# Designing a Minibinder for a DUF4440 Domain: A Worked Study

How does a small protein hold a surface that is greasy and positively charged at once? The target is a DUF4440 domain-containing protein from Pseudomonas. Its site offers hydrophobic patches (Phe102, Met114, Val116, Pro117) and a helix lined with Gly73, Ala74 and Met76. Set among them are the basic residues Arg72, Arg108, Lys112 and Arg118. A binder therefore needs nonpolar side chains of the right shape and acids placed to meet the arginines.

The binder is an 88-residue helical minibinder. In its starting model, helix 2 lies along Arg108 and Met114, helix 3 along Val116 to Arg118, and helix 4 along the Gly73 helix and Phe102. All structures and binding effects here are computed estimates, which only experiments could confirm.

Target sequence: MKLKTGLACAALMLLTACGTFKPKSDDQIVTDRGEQRLQALKQGDYEKAYSFMSPTYRATSSLDRFKATVGRGAAMMQDYKVGEAKCEVDTCTLQVSANYHFLDKGARVPTKPMTVPRTNLERWIKVDGDWWFVKID

Starting binder sequence: NNNDNDNITIQDLKDDLKIFEQDGDEDLFDKLSDKIYDKMYIVVEKLKKNPDPDSDEMKKLDELLELLYKLFSKVFEGDVDFLTMFMQ

Backbone model:
Amino acid sequence: MKLKTGLACAALMLLTACGTFKPKSDDQIVTDRGEQRLQALKQGDYEKAYSFMSPTYRATSSLDRFKATVGRGAAMMQDYKVGEAKCEVDTCTLQVSANYHFLDKGARVPTKPMTVPRTNLERWIKVDGDWWFVKID
Amino acid sequence: NNNDNDNITIQDLKDDLKIFEQDGDEDLFDKLSDKIYDKMYIVVEKLKKNPDPDSDEMKKLDELLELLYKLFSKVFEGDVDFLTMFMQ
Repeated sequence: MKLKTGLACAALMLLTACGTFKPKSDDQIVTDRGEQRLQALKQGDYEKAYSFMSPTYRATSSLDRFKATVGRGAAMMQDYKVGEAKCEVDTCTLQVSANYHFLDKGARVPTKPMTVPRTNLERWIKVDGDWWFVKID
Repeated sequence: NNNDNDNITIQDLKDDLKIFEQDGDEDLFDKLSDKIYDKMYIVVEKLKKNPDPDSDEMKKLDELLELLYKLFSKVFEGDVDFLTMFMQ
């Protein structure tokens, strides 16, 4: 009998703690996940970067292919800045600015090195409550 | 030599790409990629002086990257994914 009273108090404290923490908005979740993905790419942590790709992408493109393609582009990235997320229901766009040190793929190398500035709109989708990066083709 | 780079327009590069798509070989690929890179270098140097993402120079950069993507796609079937980072 006395044990039930202590358990009820502990359960209420847990519920109260959950109730005082506001969940992140969708735009904040996508901004945070977008930052984590870009940080992983810049660090060469391609396993972590790959884990942000949609389930459909991961079912159709292996980690090895991801490293061979996306990794080459990521190696050109000198810096990045995550901008504004704009979310509607199950889709978000995330503004990302980056500077790339452009290297010719294959046998062609520019005669002078260049840094190419880009602003990209990343697409993110919500699937079963989780947000995923969608590679645009 | 300077005339080749300074006088080349983006429309000239588009026209050259059409010729390459019909009858291109490795030499024409090399020449066209070099022309695109040289034009990109001029545009990027101007953007360093005035980094405005809405400028005419940024629009020119977008067009040049599109041309480079199209050129590489004709030669490197299916493996130009690294360029898609620039195409957005």

Each design is compared with the template, meaning the best design so far. Try to predict each result before reading it.

## 1. Position 51

Proline 51 lies in the binder's loop between helices 2 and 3, with no steady contact to the target. What follows from the substitution proline 51 to aspartate?

Result: Computed binding goes down by a large margin, and the template stays as it was. The model no longer settles on a reliable placement for the binder. As proline 51 was touching nothing, the contacts do not explain the loss.

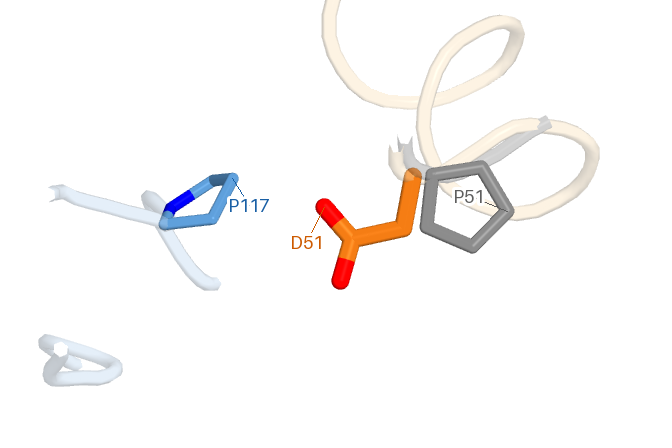
Close-up of proline 51 to aspartate, with the variant laid onto the earlier design's pose: old side chain gray, new one orange, target residue Pro117 blue. Here and below, any dashes link polar atoms that lie close in one sampled model; the text goes by what most predictions agree on, which may be fewer bonds.

## 2. Positions 82 and 83

Both residues are on binder helix 4. Phenylalanine 82 packs against the target's Arg72, Gly73, Met76 and Lys105, while leucine 83 packs against its Phe102. How does the pair phenylalanine 82 to methionine and leucine 83 to phenylalanine fare?

Result: This design is far less likely to bind, by the model, so the template is kept. No dependable interface is predicted. Losing the aromatic ring at 82 may matter, but the two substitutions are not separated.

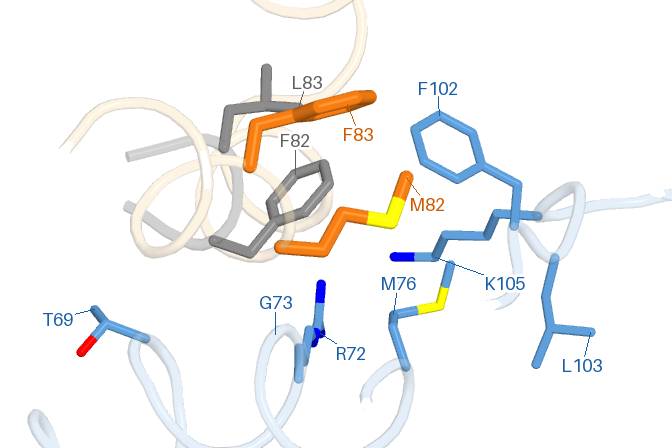
Close-up of phenylalanine 82 to methionine and leucine 83 to phenylalanine, with target residues including Arg72, Gly73, Met76 and Phe102.

## 3. Position 61

Leucine 61, on binder helix 3, packs against the target's Val116 and Pro117. Would a larger, aromatic side chain serve there, through leucine 61 to phenylalanine?

Result: Predicted binding is reduced, and the template does not change. The model loses confidence in how the two proteins meet. Phenylalanine is also greasy, so the likelier problem is its extra bulk.

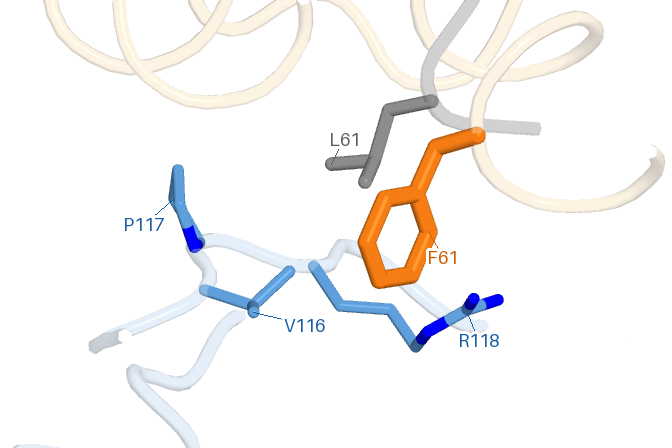
Close-up of leucine 61 to phenylalanine, with target residues Val116, Pro117 and Arg118.

## 4. Positions 63 and 76

Glutamate 63 is on binder helix 3 and phenylalanine 76 is in the loop before helix 4. Neither has a steady target contact. What do glutamate 63 to lysine and phenylalanine 76 to glycine do together?

Result: The pair is predicted to strengthen binding, and this design becomes the template. Neither new residue touches the target. Elsewhere, the binder's Met58 now packs against the target's Pro117, while the backbone of Met85 gives up a hydrogen bond to Asn120. These shifts do not clearly account for the gain, nor show which substitution brings it.

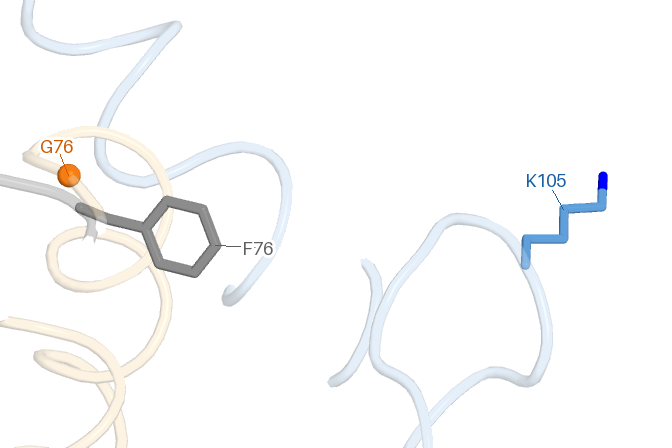
Close-up of phenylalanine 76 to glycine, with target residue Lys105.

## 5. Positions 33, 61 and 72

Serine 33, on binder helix 2, has no steady contact. On helix 3, leucine 61 packs against the target's Val116 and Pro117, and phenylalanine 72 grazes its Arg108. What happens with serine 33 to glutamine, leucine 61 to phenylalanine and phenylalanine 72 to leucine?

Result: The combination is predicted to be strongly deleterious, and the template stands. The model finds no trustworthy pose. The bulkier ring at 61 is a plausible contributor, since it also lowers the prediction when tried alone, but the shares of the other two are unknown.

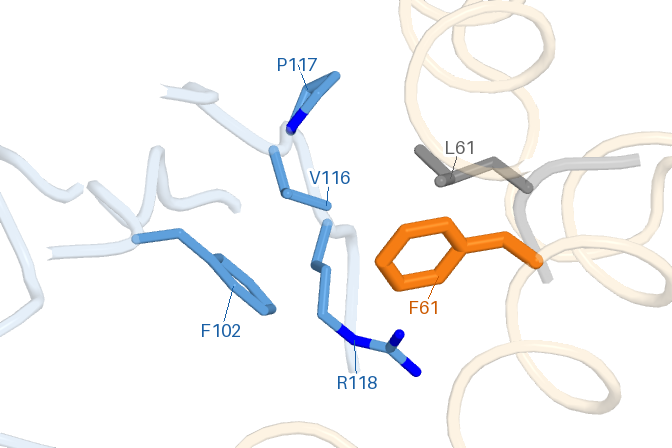
Close-up of leucine 61 to phenylalanine, with target residues Phe102, Val116, Pro117 and Arg118.

## 6. Positions 44 and 61

Valine 44 on binder helix 2 and leucine 61 on helix 3 both pack against the target's Val116, and leucine 61 also reaches Pro117. Can valine 44 to serine and leucine 61 to phenylalanine work as a pair, one side chain becoming more polar and the other larger?

Result: Predicted binding is much reduced, and the template is retained. Again the complex has no well-defined arrangement. Phenylalanine 61 may be too large here as well; the design cannot say whether serine 44 helps or harms.

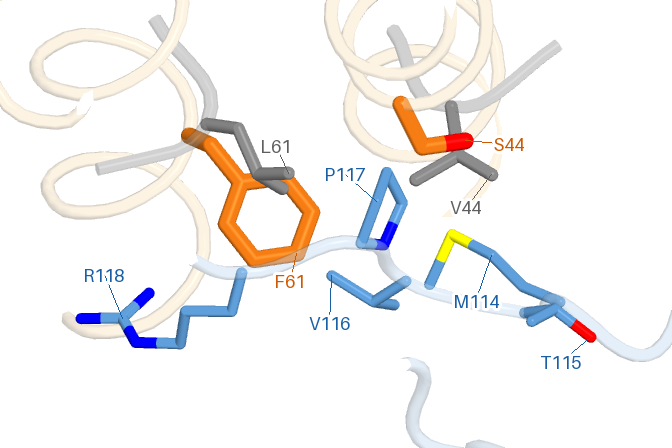
Close-up of valine 44 to serine and leucine 61 to phenylalanine, with target residues including Met114, Val116 and Pro117.

## 7. Positions 33, 44 and 51

Serine 33 on binder helix 2 and proline 51 in the following loop have no steady contacts; valine 44 packs against the target's Val116. What is the effect of serine 33 to glutamine, valine 44 to serine and proline 51 to aspartate?

Result: Computed binding goes up, and all three substitutions enter the template. Glutamine 33 lightly meets the target's Arg108 and Val109, and serine 44 keeps only slight contact around Val116. The backbone of aspartate 51 hydrogen-bonds to Thr119. The binder's Phe72 now packs against Arg108 and its Leu61 against Arg118, although Met40 leaves Met114 and Met58 leaves Pro117. The added polar contacts may help, but no single substitution can take the credit. Aspartate 51, harmful alone in the starting design, is evidently acceptable in this context.

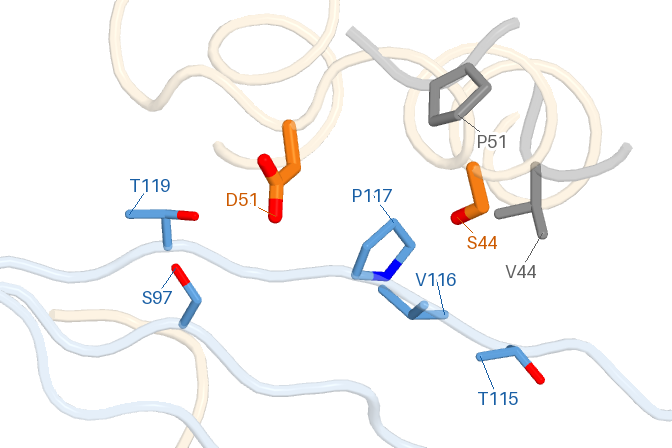
Close-up of valine 44 to serine and proline 51 to aspartate, with target residues including Val116, Pro117 and Thr119.

## 8. Positions 54 and 61

Aspartate 54, in the binder's loop between helices 2 and 3, has no steady contact. Leucine 61 packs against the target's Val116 and Arg118. What do aspartate 54 to phenylalanine and leucine 61 to phenylalanine do?

Result: The pair is predicted to weaken binding, and the template is unchanged. Phenylalanine 54 finds no steady partner, while phenylalanine 61 packs against the target's Phe102 and Val116. The binder's Glu26 gains a salt bridge with Arg108 and Met40 returns to Met114. In exchange, Tyr37 leaves Phe102, Leu65 leaves Arg118, and the backbone of Phe86 loses its hydrogen bond to Arg118. The larger ring at 61 may be displacing its neighbours.

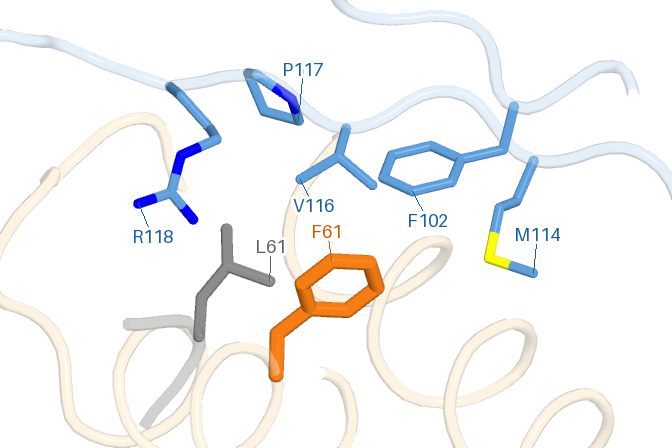
Close-up of leucine 61 to phenylalanine, with target residues including Phe102, Val116 and Arg118.

## 9. Positions 41 and 82

Tyrosine 41, on binder helix 2, packs against the target's Lys112 and Met114. Phenylalanine 82, on helix 4, packs against its Arg72 and Met76. Can aliphatic side chains take over, with tyrosine 41 to valine and phenylalanine 82 to leucine?

Result: By the model, this design is far less likely to bind, and the template holds. No secure interface remains. Both substitutions remove an aromatic ring from a contact site, which probably costs packing, though the two losses cannot be weighed separately.

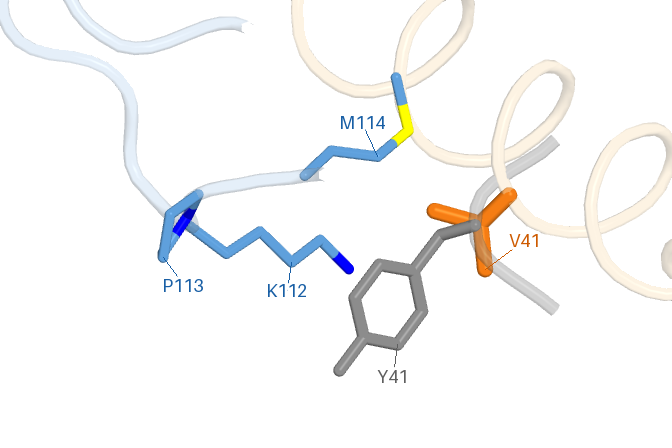
Close-up of tyrosine 41 to valine, with target residues Lys112, Pro113 and Met114.

## 10. Positions 25, 44 and 58

Aspartate 25, in the binder's loop before helix 2, has no steady contact. Serine 44 lightly touches the target's Thr115, Val116 and Pro117, and methionine 58, on helix 3, packs against its Arg118. What results from aspartate 25 to methionine, serine 44 to valine and methionine 58 to serine?

Result: Computed binding falls steeply, so the template remains. The predicted placement is unreliable. Serine is much smaller than methionine, so lost packing at 58 is one possible cause among three substitutions.

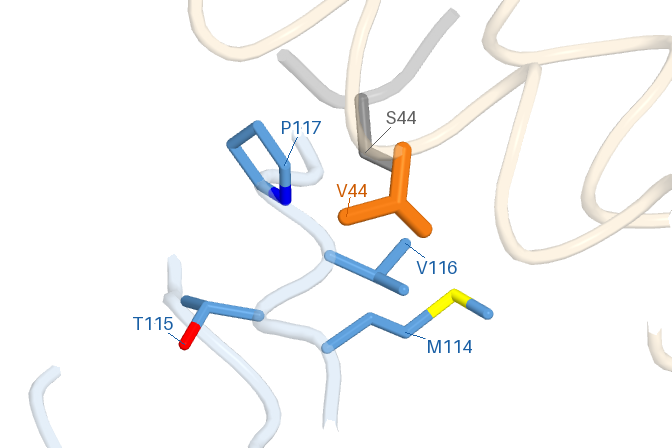
Close-up of serine 44 to valine, with the variant laid onto the earlier design's pose and target residues Met114, Thr115, Val116 and Pro117.

## 11. Position 54

Aspartate 54 still has no steady contact from its loop. What does aspartate 54 to phenylalanine do by itself?

Result: Predicted binding is improved, and phenylalanine 54 joins the template. It packs against the target's Leu121, and the binder's Phe86 now also packs against Gly73. Swapping an idle charge for a greasy ring beside a leucine is a sensible explanation.

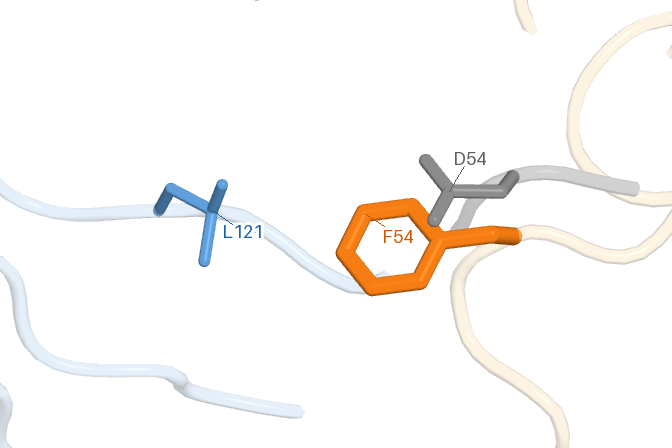
Close-up of aspartate 54 to phenylalanine, with target residue Leu121.

## 12. Positions 72 and 82

Phenylalanine 72, on binder helix 3, packs against the target's Arg108; phenylalanine 82, on helix 4, packs against Arg72 and Met76. Can smaller, polar residues replace them, with phenylalanine 72 to serine and phenylalanine 82 to threonine?

Result: The substitutions are predicted to be highly deleterious, and the template is kept. Serine 72 loses steady contact. Threonine 82 packs against the target's Gly73 and hydrogen-bonds to the backbone of Thr69. The whole pose shifts: the binder's Asp79 gives up its salt bridge with Arg108, while Glu26 and Asp30 form new ones. The new polar contacts seem not to repay the loss of two aromatic rings.

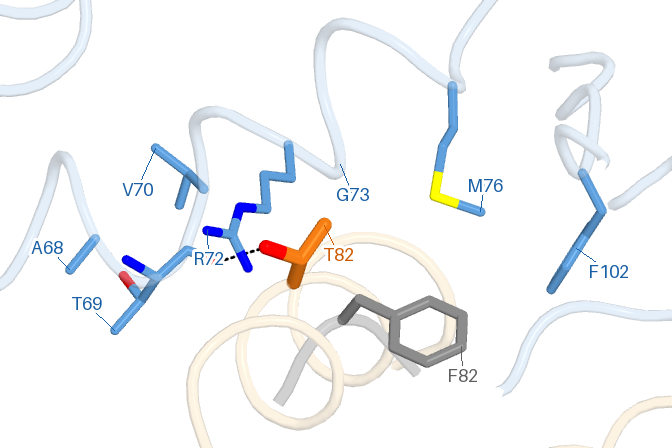
Close-up of phenylalanine 82 to threonine, with target residues including Thr69, Arg72, Gly73 and Met76.

## 13. Positions 37, 48 and 85

Tyrosine 37, on binder helix 2, packs against the target's Phe102, Arg108, Val109, Pro110 and Met114, and its side chain hydrogen-bonds to the backbone of Arg108. Lysine 48 grazes Thr115, and methionine 85, on helix 4, packs against Gly73, Ala74 and Tyr100. What follows from tyrosine 37 to glutamate, lysine 48 to asparagine and methionine 85 to leucine?

Result: Predicted binding is greatly reduced, leaving the template in place. The model cannot place the binder with confidence. Glutamate lacks the aromatic surface that tyrosine offers these greasy neighbours, a likely but unisolated cause.

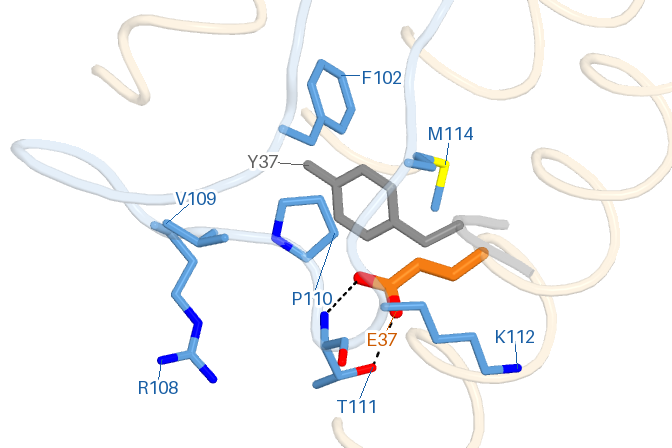
Close-up of tyrosine 37 to glutamate, with target residues including Phe102, Arg108, Pro110 and Met114.

## 14. Positions 62 and 75

Both are on binder helix 3. Aspartate 62 forms a salt bridge with the target's Arg118, and valine 75 only grazes Arg108. What if the charge moves, with aspartate 62 to glutamine and valine 75 to glutamate?

Result: Computed binding goes down, and the template persists. Glutamine 62 keeps a hydrogen bond to Arg118, and glutamate 75 gains a salt bridge with Arg108. The binder's Met40 and Phe82 reach Phe102, but Phe86 leaves Gly73. Losing the charge pairing at Arg118 may outweigh the gain at Arg108, though the substitutions are untested apart.

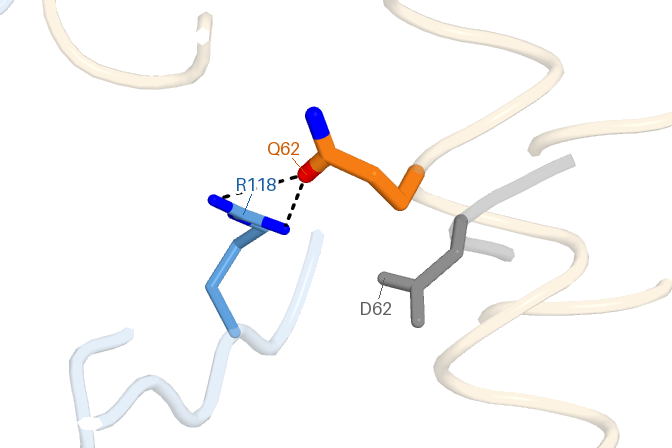
Close-up of aspartate 62 to glutamine, with target residue Arg118.

## 15. Positions 58 and 72

On binder helix 3, methionine 58 packs against the target's Arg118 and phenylalanine 72 against its Arg108. Would an acid near one arginine and an aliphatic chain near the other do better, through methionine 58 to glutamate and phenylalanine 72 to leucine?

Result: The pair is predicted to weaken binding severely, and the template survives. No convincing pose emerges. Attraction between glutamate and arginine evidently does not rescue this design; lost greasy and aromatic packing is a possible reason.

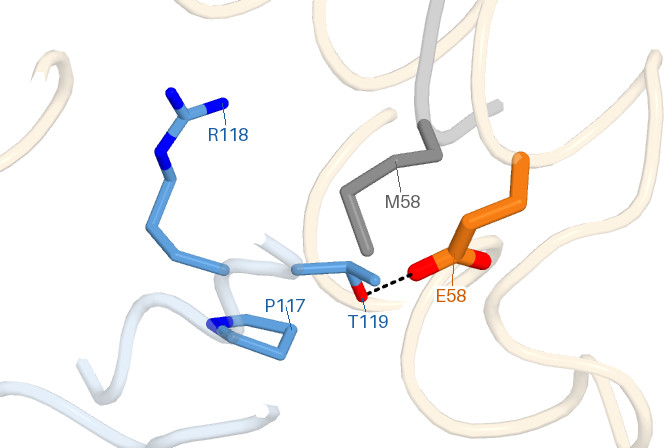
Close-up of methionine 58 to glutamate, with target residues Pro117, Arg118 and Thr119.

## 16. Positions 52 and 60

Aspartate 52, in the binder's loop, and lysine 60, on helix 3, have no steady target contacts. What is the effect of aspartate 52 to serine and lysine 60 to glutamate?

Result: The pair is predicted to be beneficial and passes into the template. Both positions remain out of contact. Elsewhere, the binder's Gln33 now packs against the target's Arg108, and its side chain hydrogen-bonds to the backbone of Val109. How the substitutions lead to this is not evident from the contacts.

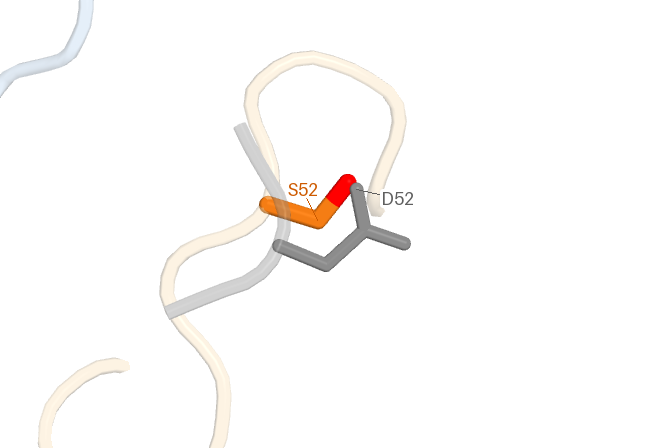
Close-up of aspartate 52 to serine, with no target residue close enough to be drawn.

## 17. Positions 34 and 61

Aspartate 34, on binder helix 2, grazes the target's Thr111, and leucine 61 packs against Val116. What do aspartate 34 to lysine and leucine 61 to phenylalanine do?

Result: Computed binding drops sharply, and the template is preserved. Lysine 34 has no steady contact, and phenylalanine 61 still packs against Val116. The pose shifts, however: the binder's Gln33 and Tyr37 lose their hydrogen bonds to the backbones of Val109 and Arg108. Bulk at 61 is again a reasonable suspect, with the charge reversal at 34 a possible second.

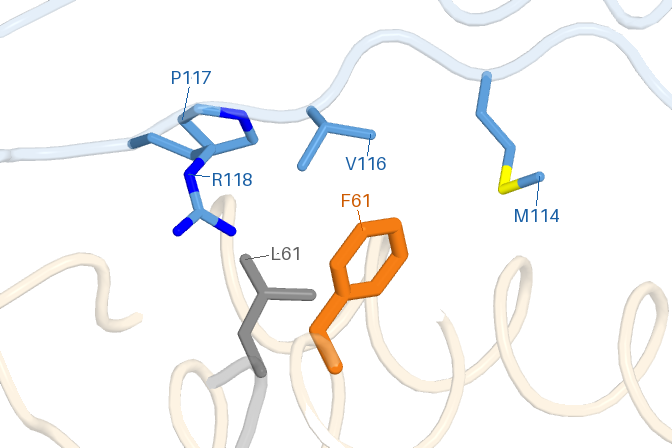
Close-up of leucine 61 to phenylalanine, with target residues Met114, Val116, Pro117 and Arg118.

## 18. Positions 58 and 67

Methionine 58 packs against the target's Pro117 and Arg118, while leucine 67, also on binder helix 3, has no steady contact. Can branched side chains replace them, with methionine 58 to valine and leucine 67 to isoleucine?

Result: This design is much less likely to bind, by the model, and does not replace the template. Valine 58 barely reaches Arg118 and no longer packs against Pro117; the binder's Phe86 also leaves Gly73. Valine's shorter side chain probably costs contact, but any effect of isoleucine 67 is not isolated.

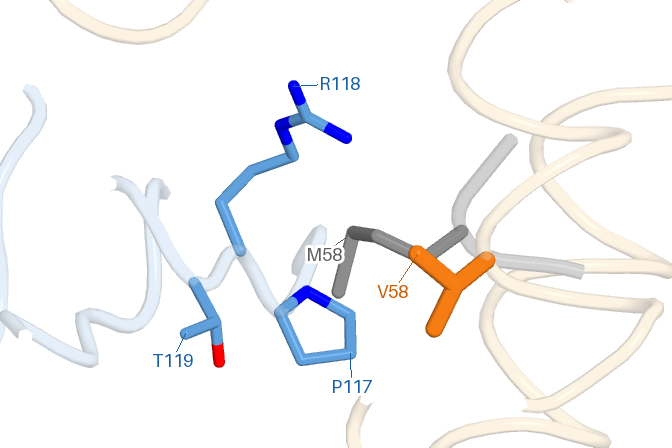
Close-up of methionine 58 to valine, with target residues Pro117, Arg118 and Thr119.

## What this target wants from a binder

The best design overall is the template formed at positions 52 and 60. Its predicted binding is far better than that of the start.

Final binder sequence: NNNDNDNITIQDLKDDLKIFEQDGDEDLFDKLQDKIYDKMYIVSEKLKKNDSPFSDEMKELDKLLELLYKLFSKVGEGDVDFLTMFMQ

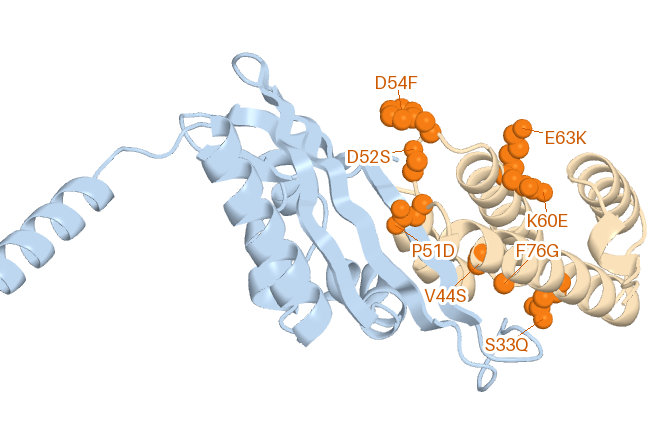
The whole final complex, with the target pale blue, the binder pale orange, and the side chains that differ from the start shown as orange spheres.

The predictions favor a greasy interface of well-chosen sizes, framed by acids. Leucine suits position 61, beside the target's Val116: phenylalanine lowers the prediction alone and in every combination tried. Position 58 appears to want methionine's long, nonpolar chain near Pro117 and Arg118, since serine, glutamate and valine all appear in failing designs, though never alone.

Aromatic residues look valuable at 37 and 41 near Met114, at 72 against Arg108, and at 82 against Arg72 and Met76. Every replacement there accompanies a large predicted loss, always alongside other substitutions. Phenylalanine 54 has firmer support, because it helps by itself, beside Leu121.

For the arginines, the final model pairs aspartate 62 with Arg118 and aspartate 79 with Arg108. Glutamine at 62 accompanies a loss, but not in isolation. Glutamine 33 adds a polar contact at Arg108 and Val109.

What should a designer avoid? The predictions advise against extra bulk at 61, and give reason for caution about trimming the aromatic positions or trading methionine 58 for something short or charged. They also warn against judging a residue out of context: aspartate 51 fails alone in the starting design, yet belongs to a later combination that improves the prediction. Finally, some gains come with substitutions that never touch the target, and the contacts leave those unexplained.